# Mutating a nanobody against a bacterial nucleotidyltransferase

The target was a bacterial nucleotidyltransferase, or possibly one domain of it. Its site was a mostly helical surface, with a hydrophobic patch bordered by charged side chains.

Target: MRRDARAYLWDIQQAADAIMRFLDGFDPTTFAENELVYSAVERKFEIIGEALGQLAKVDPDLALRVPDMRDIIAFRNVLIHGYAGIEHRRVWDIAQSALPGLRTVVAELLGDLGR

Starting nanobody: QVQLQESGGGLVQAGGSLRLSCAASRSSPFVFEMNWYRQPPGMQRELVATIYADGRTNYADSVKGRFTISRDRARNTVYLQMNSLKPEDTGVYYCNAVKLDLETVRDVDYWGQGTQVTVSS

Co-folded model of the target and the binder:
Amino acid sequence: MRRDARAYLWDIQQAADAIMRFLDGFDPTTFAENELVYSAVERKFEIIGEALGQLAKVDPDLALRVPDMRDIIAFRNVLIHGYAGIEHRRVWDIAQSALPGLRTVVAELLGDLGR
Amino acid sequence: QVQLQESGGGLVQAGGSLRLSCAASRSSPFVFEMNWYRQPPGMQRELVATIYADGRTNYADSVKGRFTISRDRARNTVYLQMNSLKPEDTGVYYCNAVKLDLETVRDVDYWGQGTQVTVSS
Repeated sequence: MRRDARAYLWDIQQAADAIMRFLDGFDPTTFAENELVYSAVERKFEIIGEALGQLAKVDPDLALRVPDMRDIIAFRNVLIHGYAGIEHRRVWDIAQSALPGLRTVVAELLGDLGR
Repeated sequence: QVQLQESGGGLVQAGGSLRLSCAASRSSPFVFEMNWYRQPPGMQRELVATIYADGRTNYADSVKGRFTISRDRARNTVYLQMNSLKPEDTGVYYCNAVKLDLETVRDVDYWGQGTQVTVSS
């Protein structure tokens, strides 16, 4: 089995869904004050960027169907390096603006591959 | 980069209404804030209204209850509905987008060209 493309897309889907669950019941202020929650969300974004980067290596045409693919991968680097620091409110904002579109496309791609 | 184009300005009598539009050349999940500013004649540019990525809004005290900021994500367009206009609302209105620059991890501002609003008494 090519575990590659389907497995990476599934990892992205699971990580994105987890972020949605972690954010439930928060607002940008309470999120930014909760180290446990924003650390978990940041780690899930790192997983998304890692899996998307691997998808781009094994199936570049498929990865290009993910909108803003290069920026999502670049966001992982921002979170990992840490020296410049990102306000946790920005992680909240990016989750709100990026996750709905990402989840929709990933579900579509998984459906296409399951056929 | 993000290019912004305002429209909808013009001359209107006091008590009237205008709707400004700001079309963005592209969407980005890393644009986390959109703003309207205005520059009255001979004065500094001042913040009028903000809309955040999660849909929350803020307004300058001078426009609360009269102005409404909104967004159409499908059209990449932000609006400013301006009601009950006063002569002191006269000025050049600018659209502003704030984006997280992923290389420098800093906020970067993008500005439109501005649209003139003139409110006559």

All structures and outcomes here are unverified model predictions, not measurements. Numbering runs sequentially along each chain, with no antibody scheme. Each round mutated the parent, meaning the best nanobody so far.

Initially, binder Phe30 and Leu102 covered the patch around target Phe75, CDR2 lay near target Trp92, and binder Asp107 formed a salt bridge with target Arg90.

## Round 1: D54G/R56Y

D54G/R56Y outperformed the starting design in silico. In CDR2, Asp54 had hydrogen-bonded to target Trp92, whereas Gly54 bonded through its backbone to target Asp93. Tyr56 kept the arginine's contact with target Pro28 and added Trp92, plausibly because an aromatic ring suits both. Neither mutation was tested alone, and the pair became the parent.

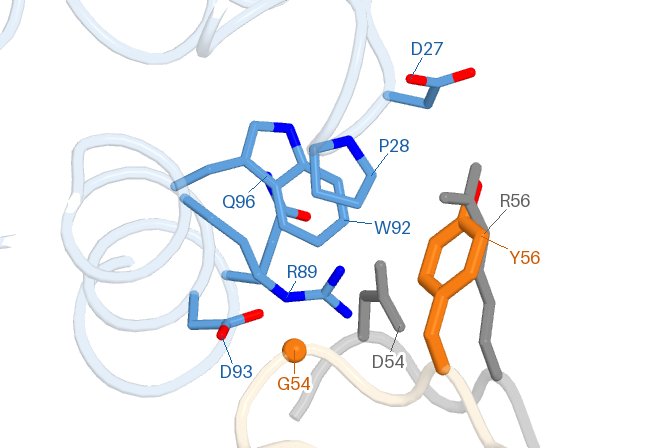
D54G/R56Y near target Pro28, Trp92 and Asp93, with old side chains gray, new ones orange and target residues blue. The close-ups each come from a single predicted structure, whose polar contacts are dashed; the text counts only contacts that most of the models share.

## Round 2: L100F

L100F was computed to be strongly unfavorable. In CDR3, Leu100 had only grazed target Ile86 and Arg90, while the ring settled against Val78 and Ile86. That looks like a good hydrophobic match, so the contacts don't explain the result.

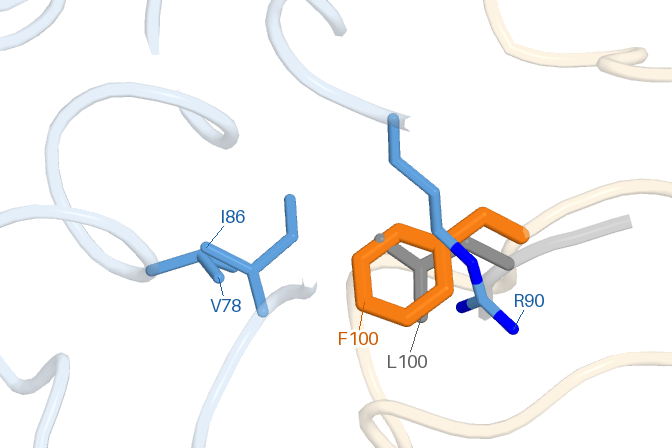
L100F beside target Val78, Ile86 and Arg90.

## Round 3: F32Y/L100F

F32Y/L100F gave a poorer predicted binder than the parent. In CDR1, Tyr32 gave up target Ile94 but hydrogen-bonded to Arg90, and binder Phe100 reached Ile94 instead. CDR2 lost its hold on target Arg89 and Trp92. The setback was smaller than with L100F alone, so the tyrosine may have partly compensated.

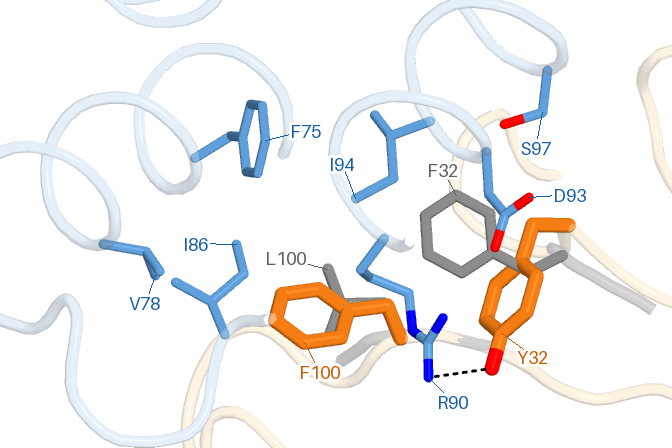
F32Y/L100F near target Ile86, Arg90 and Ile94, with the old binder laid onto the new pose.

## Round 4: A53R

Predicted affinity was much lower with A53R. Ala53 in CDR2 had rested against target Asp93, and arginine added a hydrogen bond to Ser97. However, binder Pro29 lost target Ala98 and binder Tyr56 lost target Trp92, suggesting that the long side chain disturbed its neighbors.

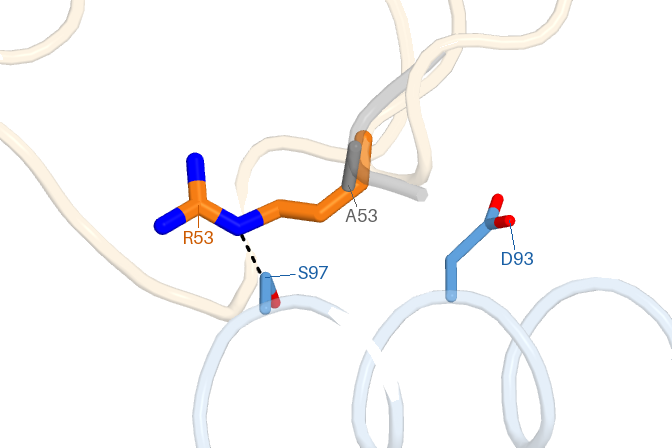
A53R beside target Asp93 and Ser97.

## Round 5: F32Q/L100D

F32Q/L100D was predicted to be very harmful. The model could not place this binder reliably, leaving no new contacts to read. Polar replacements probably suited the hydrophobic surface around target Ile86 and Ile94 poorly.

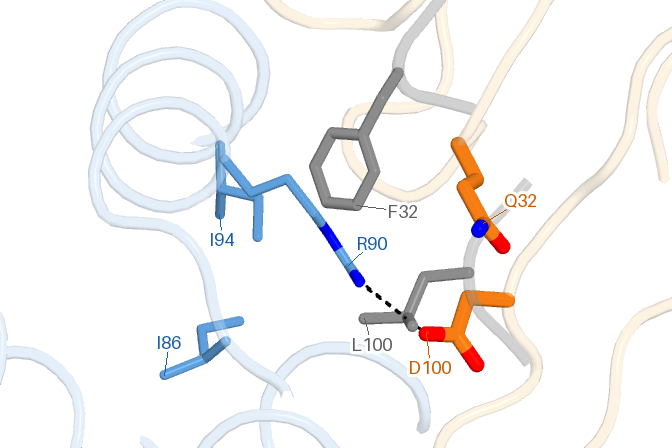
F32Q/L100D with target Ile86, Arg90 and Ile94.

## Round 6: P29L/F32K/E33S/A53S

P29L/F32K/E33S/A53S underperformed badly in silico. The pose shifted, with binder Leu29 reaching target Pro67, Gly101 and Leu102. Binder Lys32 formed a salt bridge with target Asp93 but sat near the like-charged Arg90. Binder Ser53 moved to target Ser97, and position 33 still had no steady contact. Binder Phe30 lost target Phe75, possibly a costly sacrifice.

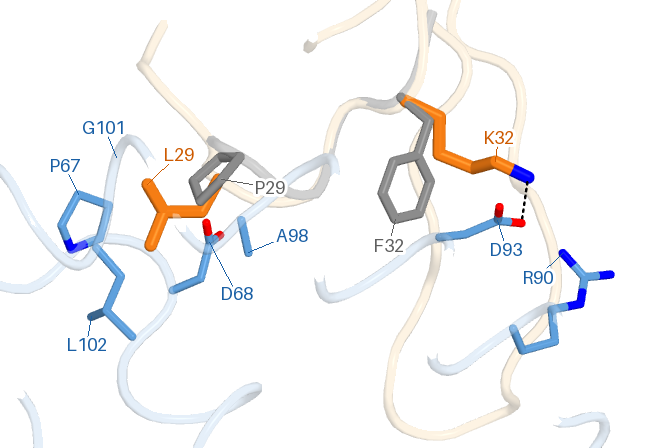
P29L/F32K near target Asp68, Arg90 and Asp93, with the old binder laid onto the new pose.

## Round 7: Y56F/L100I/L102V/D107E

Y56F/L100I/L102V/D107E made a far poorer predicted binder. Phe56 lost target Trp92, and Val102 kept only Ala74 from the leucine's contacts with target Asp71, Ala74 and Phe75. Ile100 met target Val78, while Glu107 preserved the bridge to target Arg90. New salt bridges elsewhere apparently could not offset the lost packing.

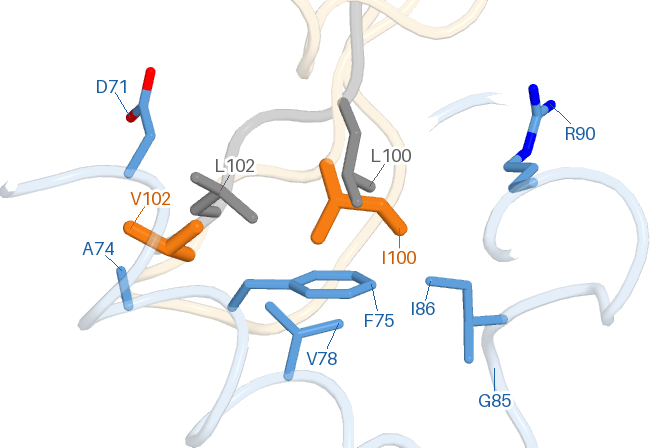
L102V/L100I near target Ala74, Phe75 and Val78.

## Round 8: A53M

A53M was computed to be highly unfavorable. Methionine added target Ser97 to the Asp93 contact, but binder Tyr52, Gly54 and Tyr56 all lost interactions. With an uncharged side chain also faring poorly here, bulk seemed the likely problem.

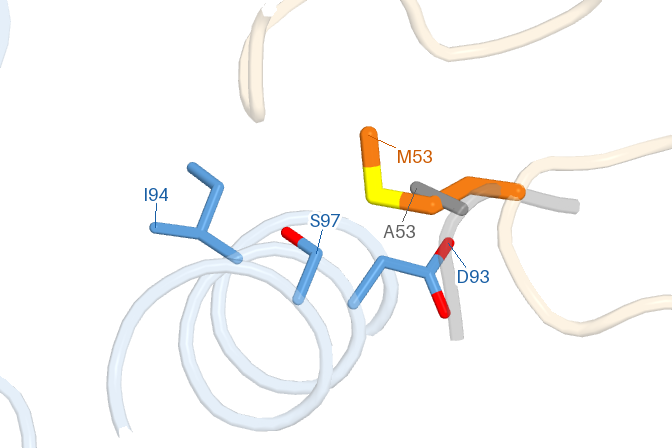
A53M beside target Asp93, Ile94 and Ser97.

## Round 9: F32L/Y56F/L100E/D107Y

With F32L/Y56F/L100E/D107Y, predicted affinity fell sharply. No trustworthy pose emerged. The mutations removed both the ring and the acid that had engaged target Arg90 and put a charge near target Ile86, any of which could have mattered.

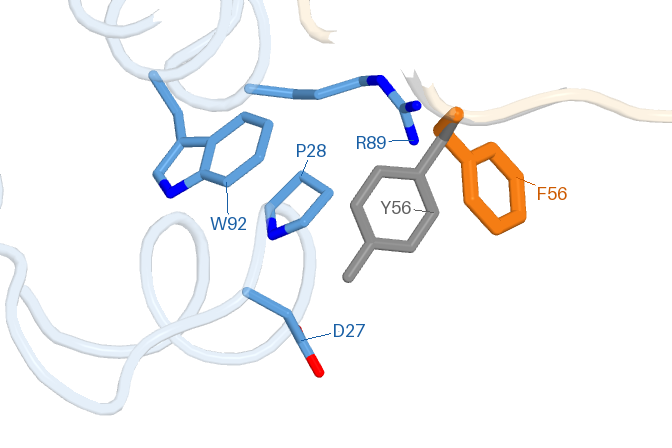
Y56F near target Pro28 and Trp92, with the variant laid onto the parent's pose.

## Round 10: A53L/G54H

A53L/G54H was predicted to do considerable harm. Leu53 touched target Asp93 and Ser97, while His54 leaned on Asp93 without glycine's backbone hydrogen bond. Binder Tyr56 lost target Pro28 and Trp92, again consistent with crowding in CDR2.

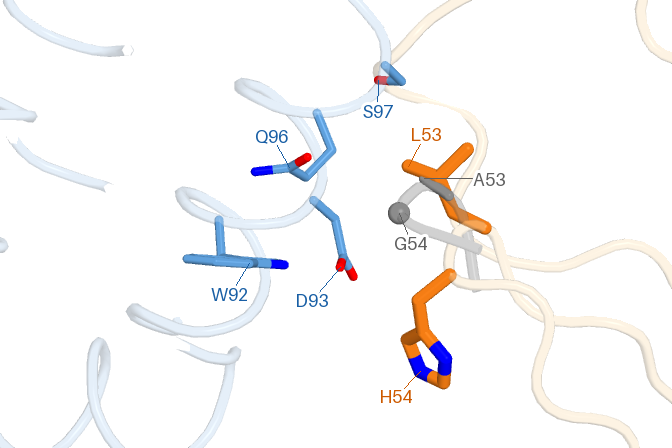
A53L/G54H near target Trp92, Asp93 and Ser97.

## Round 11: Y56G/L100V

Y56G/L100V fell far behind the parent in silico. Glycine left nothing to cover target Pro28 and Trp92, and Val100 rested against target Arg90. Losing the ring is a plausible cause, though it was not isolated.

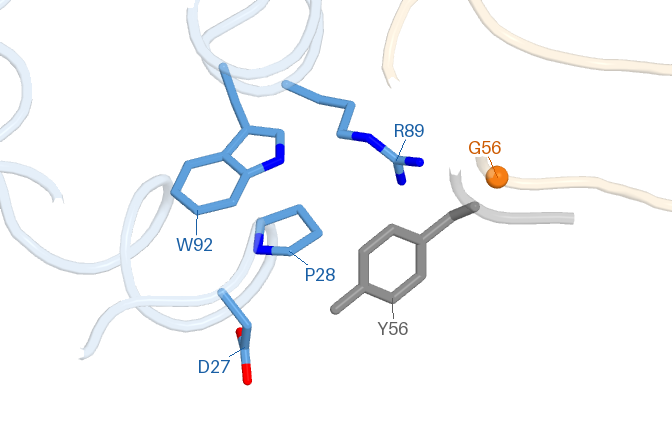
Y56G near target Pro28 and Trp92.

## Round 12: F30K/F32E

F30K/F32E was a much poorer predicted binder. Its placement was too uncertain to interpret. Charges replaced the CDR1 rings that had covered target Phe75 and Ile94, where burying them would probably be expensive.

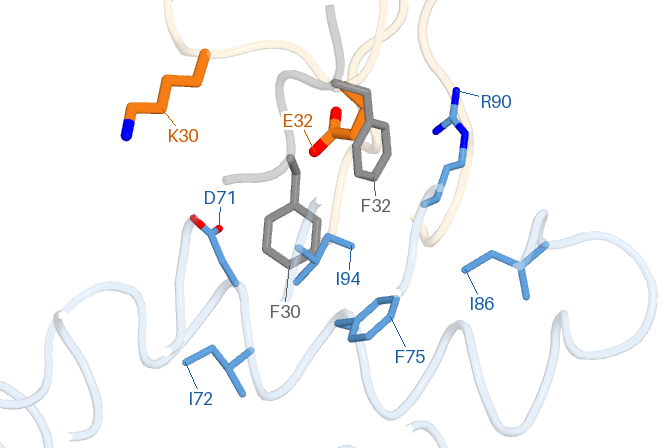
F30K/F32E with target Phe75, Arg90 and Ile94.

## Round 13: P29A/A53G/G54E/L102Q

The computed effect of P29A/A53G/G54E/L102Q was strongly unfavorable. Ala29 stayed near target Asp68 and Ala98, Gly53 lost target Asp93, and Glu54 traded the backbone bond for contact with target Gln96. Polar Gln102 left target Phe75 for Arg70, probably weakening the hydrophobic center.

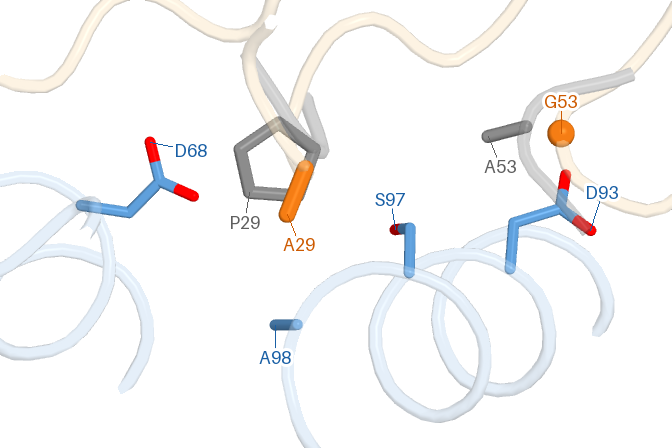
P29A/A53G near target Asp68, Asp93 and Ala98.

## Round 14: P29V/Y56F

Predicted affinity was far lower for P29V/Y56F. Val29 kept proline's contacts with target Asp68 and Ala98 and hydrogen-bonded through its backbone to Ser97. Phe56 again lost target Trp92, and binder Tyr52 lost target Arg89. Either these losses or the removal of proline's rigidity might have been responsible.

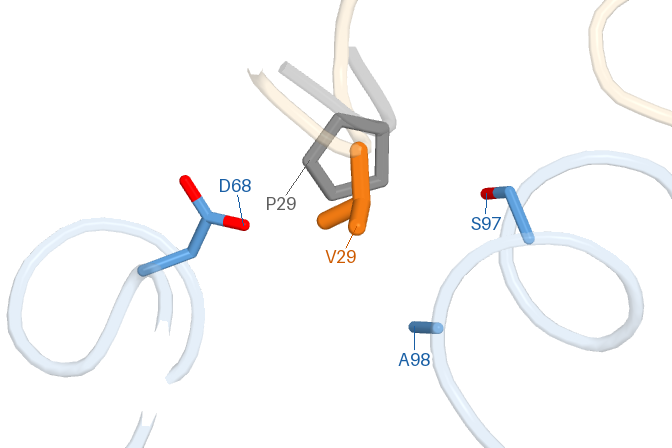
P29V beside target Asp68, Ser97 and Ala98.

## Round 15: S27R/F30N/G54A/Y56L

S27R/F30N/G54A/Y56L underperformed by a wide margin in silico. The model found no dependable binding arrangement. Ser27 had merely brushed target Asp68, so a likelier culprit was swapping Phe30 for a small polar residue against target Phe75 and Ile94, though the CDR2 mutations may have contributed.

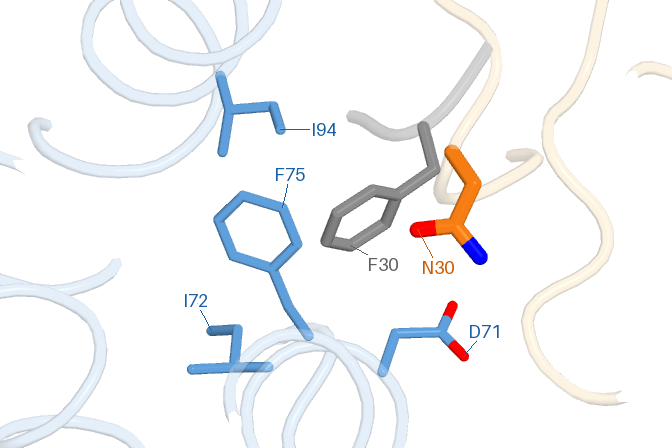
F30N near target Phe75 and Ile94, with the variant laid onto the parent's pose.

## Round 16: V31I/Y52R/G54D/L100F

V31I/Y52R/G54D/L100F was predicted to be helpful. Phe100 now spanned target Phe75, Ile86, Arg90 and Ile94. The restored Asp54 hydrogen-bonded to target Trp92, while binder Tyr56 lost its contacts. Ile31 just grazed target Ser97, and Arg52 sat near the like-charged target Arg89. Binder Arg26 also gained a salt bridge with target Asp68.

Since L100F alone had fared poorly, its fit apparently depended on the accompanying mutations. All four were carried into the new parent.

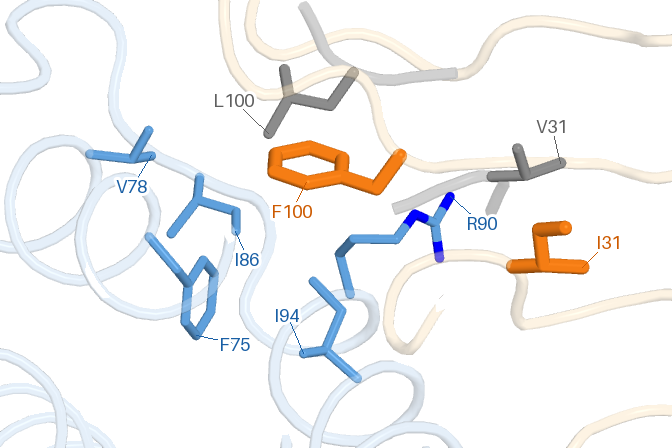
L100F/V31I, with target Phe75, Ile86, Arg90 and Ile94.

## Round 17: L102V

L102V yielded a better predicted binder and was kept. Valine touched the same target residues as leucine, Asp71, Ala74 and Phe75, so the contacts don't explain the gain. The smaller side chain may have fitted better now that binder Phe100 also reached Phe75.

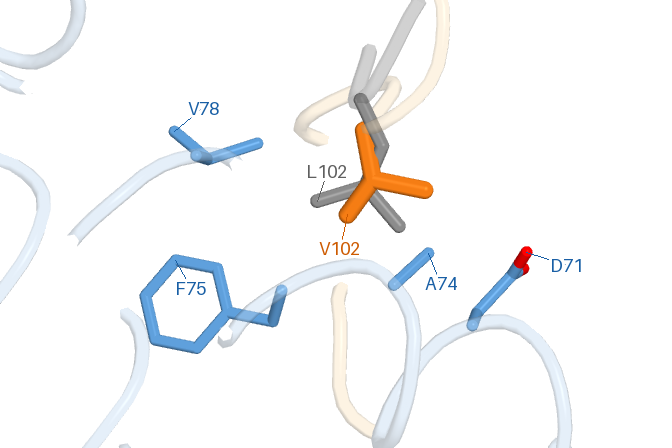
L102V beside target Asp71, Ala74 and Phe75.

## What this target wants from a binder

The best design came from round 17 and carried V31I/Y52R/R56Y/L100F/L102V relative to the start. It was a far better predicted binder, with a confidently modelled interface.

Final nanobody: QVQLQESGGGLVQAGGSLRLSCAASRSSPFIFEMNWYRQPPGMQRELVATIRADGYTNYADSVKGRFTISRDRARNTVYLQMNSLKPEDTGVYYCNAVKFDVETVRDVDYWGQGTQVTVSS

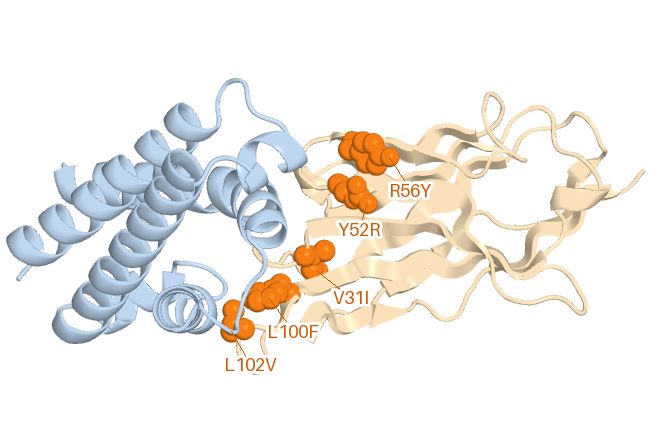
The final complex, with the target pale blue, the binder pale orange and side chains differing from the start as orange spheres.

The predictions favor hydrophobic coverage of target Phe75, Val78, Ile86 and Ile94, supplied by binder Phe30, Phe100, Val102 and Val105. Phe100 and Val102 appeared in improved designs only with the round 16 mutations present, so they should not be assumed to transfer alone.

Around that center, the favored binder has Pro29 against target Asp68 and Ala98, an aromatic residue at 32 and an acid at 107 beside target Arg90, and Arg26 paired with target Asp68. Position 53 favors a small alanine. Both improved CDR2 arrangements engaged target Trp92, through either binder Tyr56 or Asp54.

The predictions argue against bulk at binder position 53 and against charged or amide side chains at 30, 32, 100 and 102, although the latter were tested only in combinations. Extra hydrogen bonds and salt bridges were no guarantee of higher predicted affinity when existing packing was lost.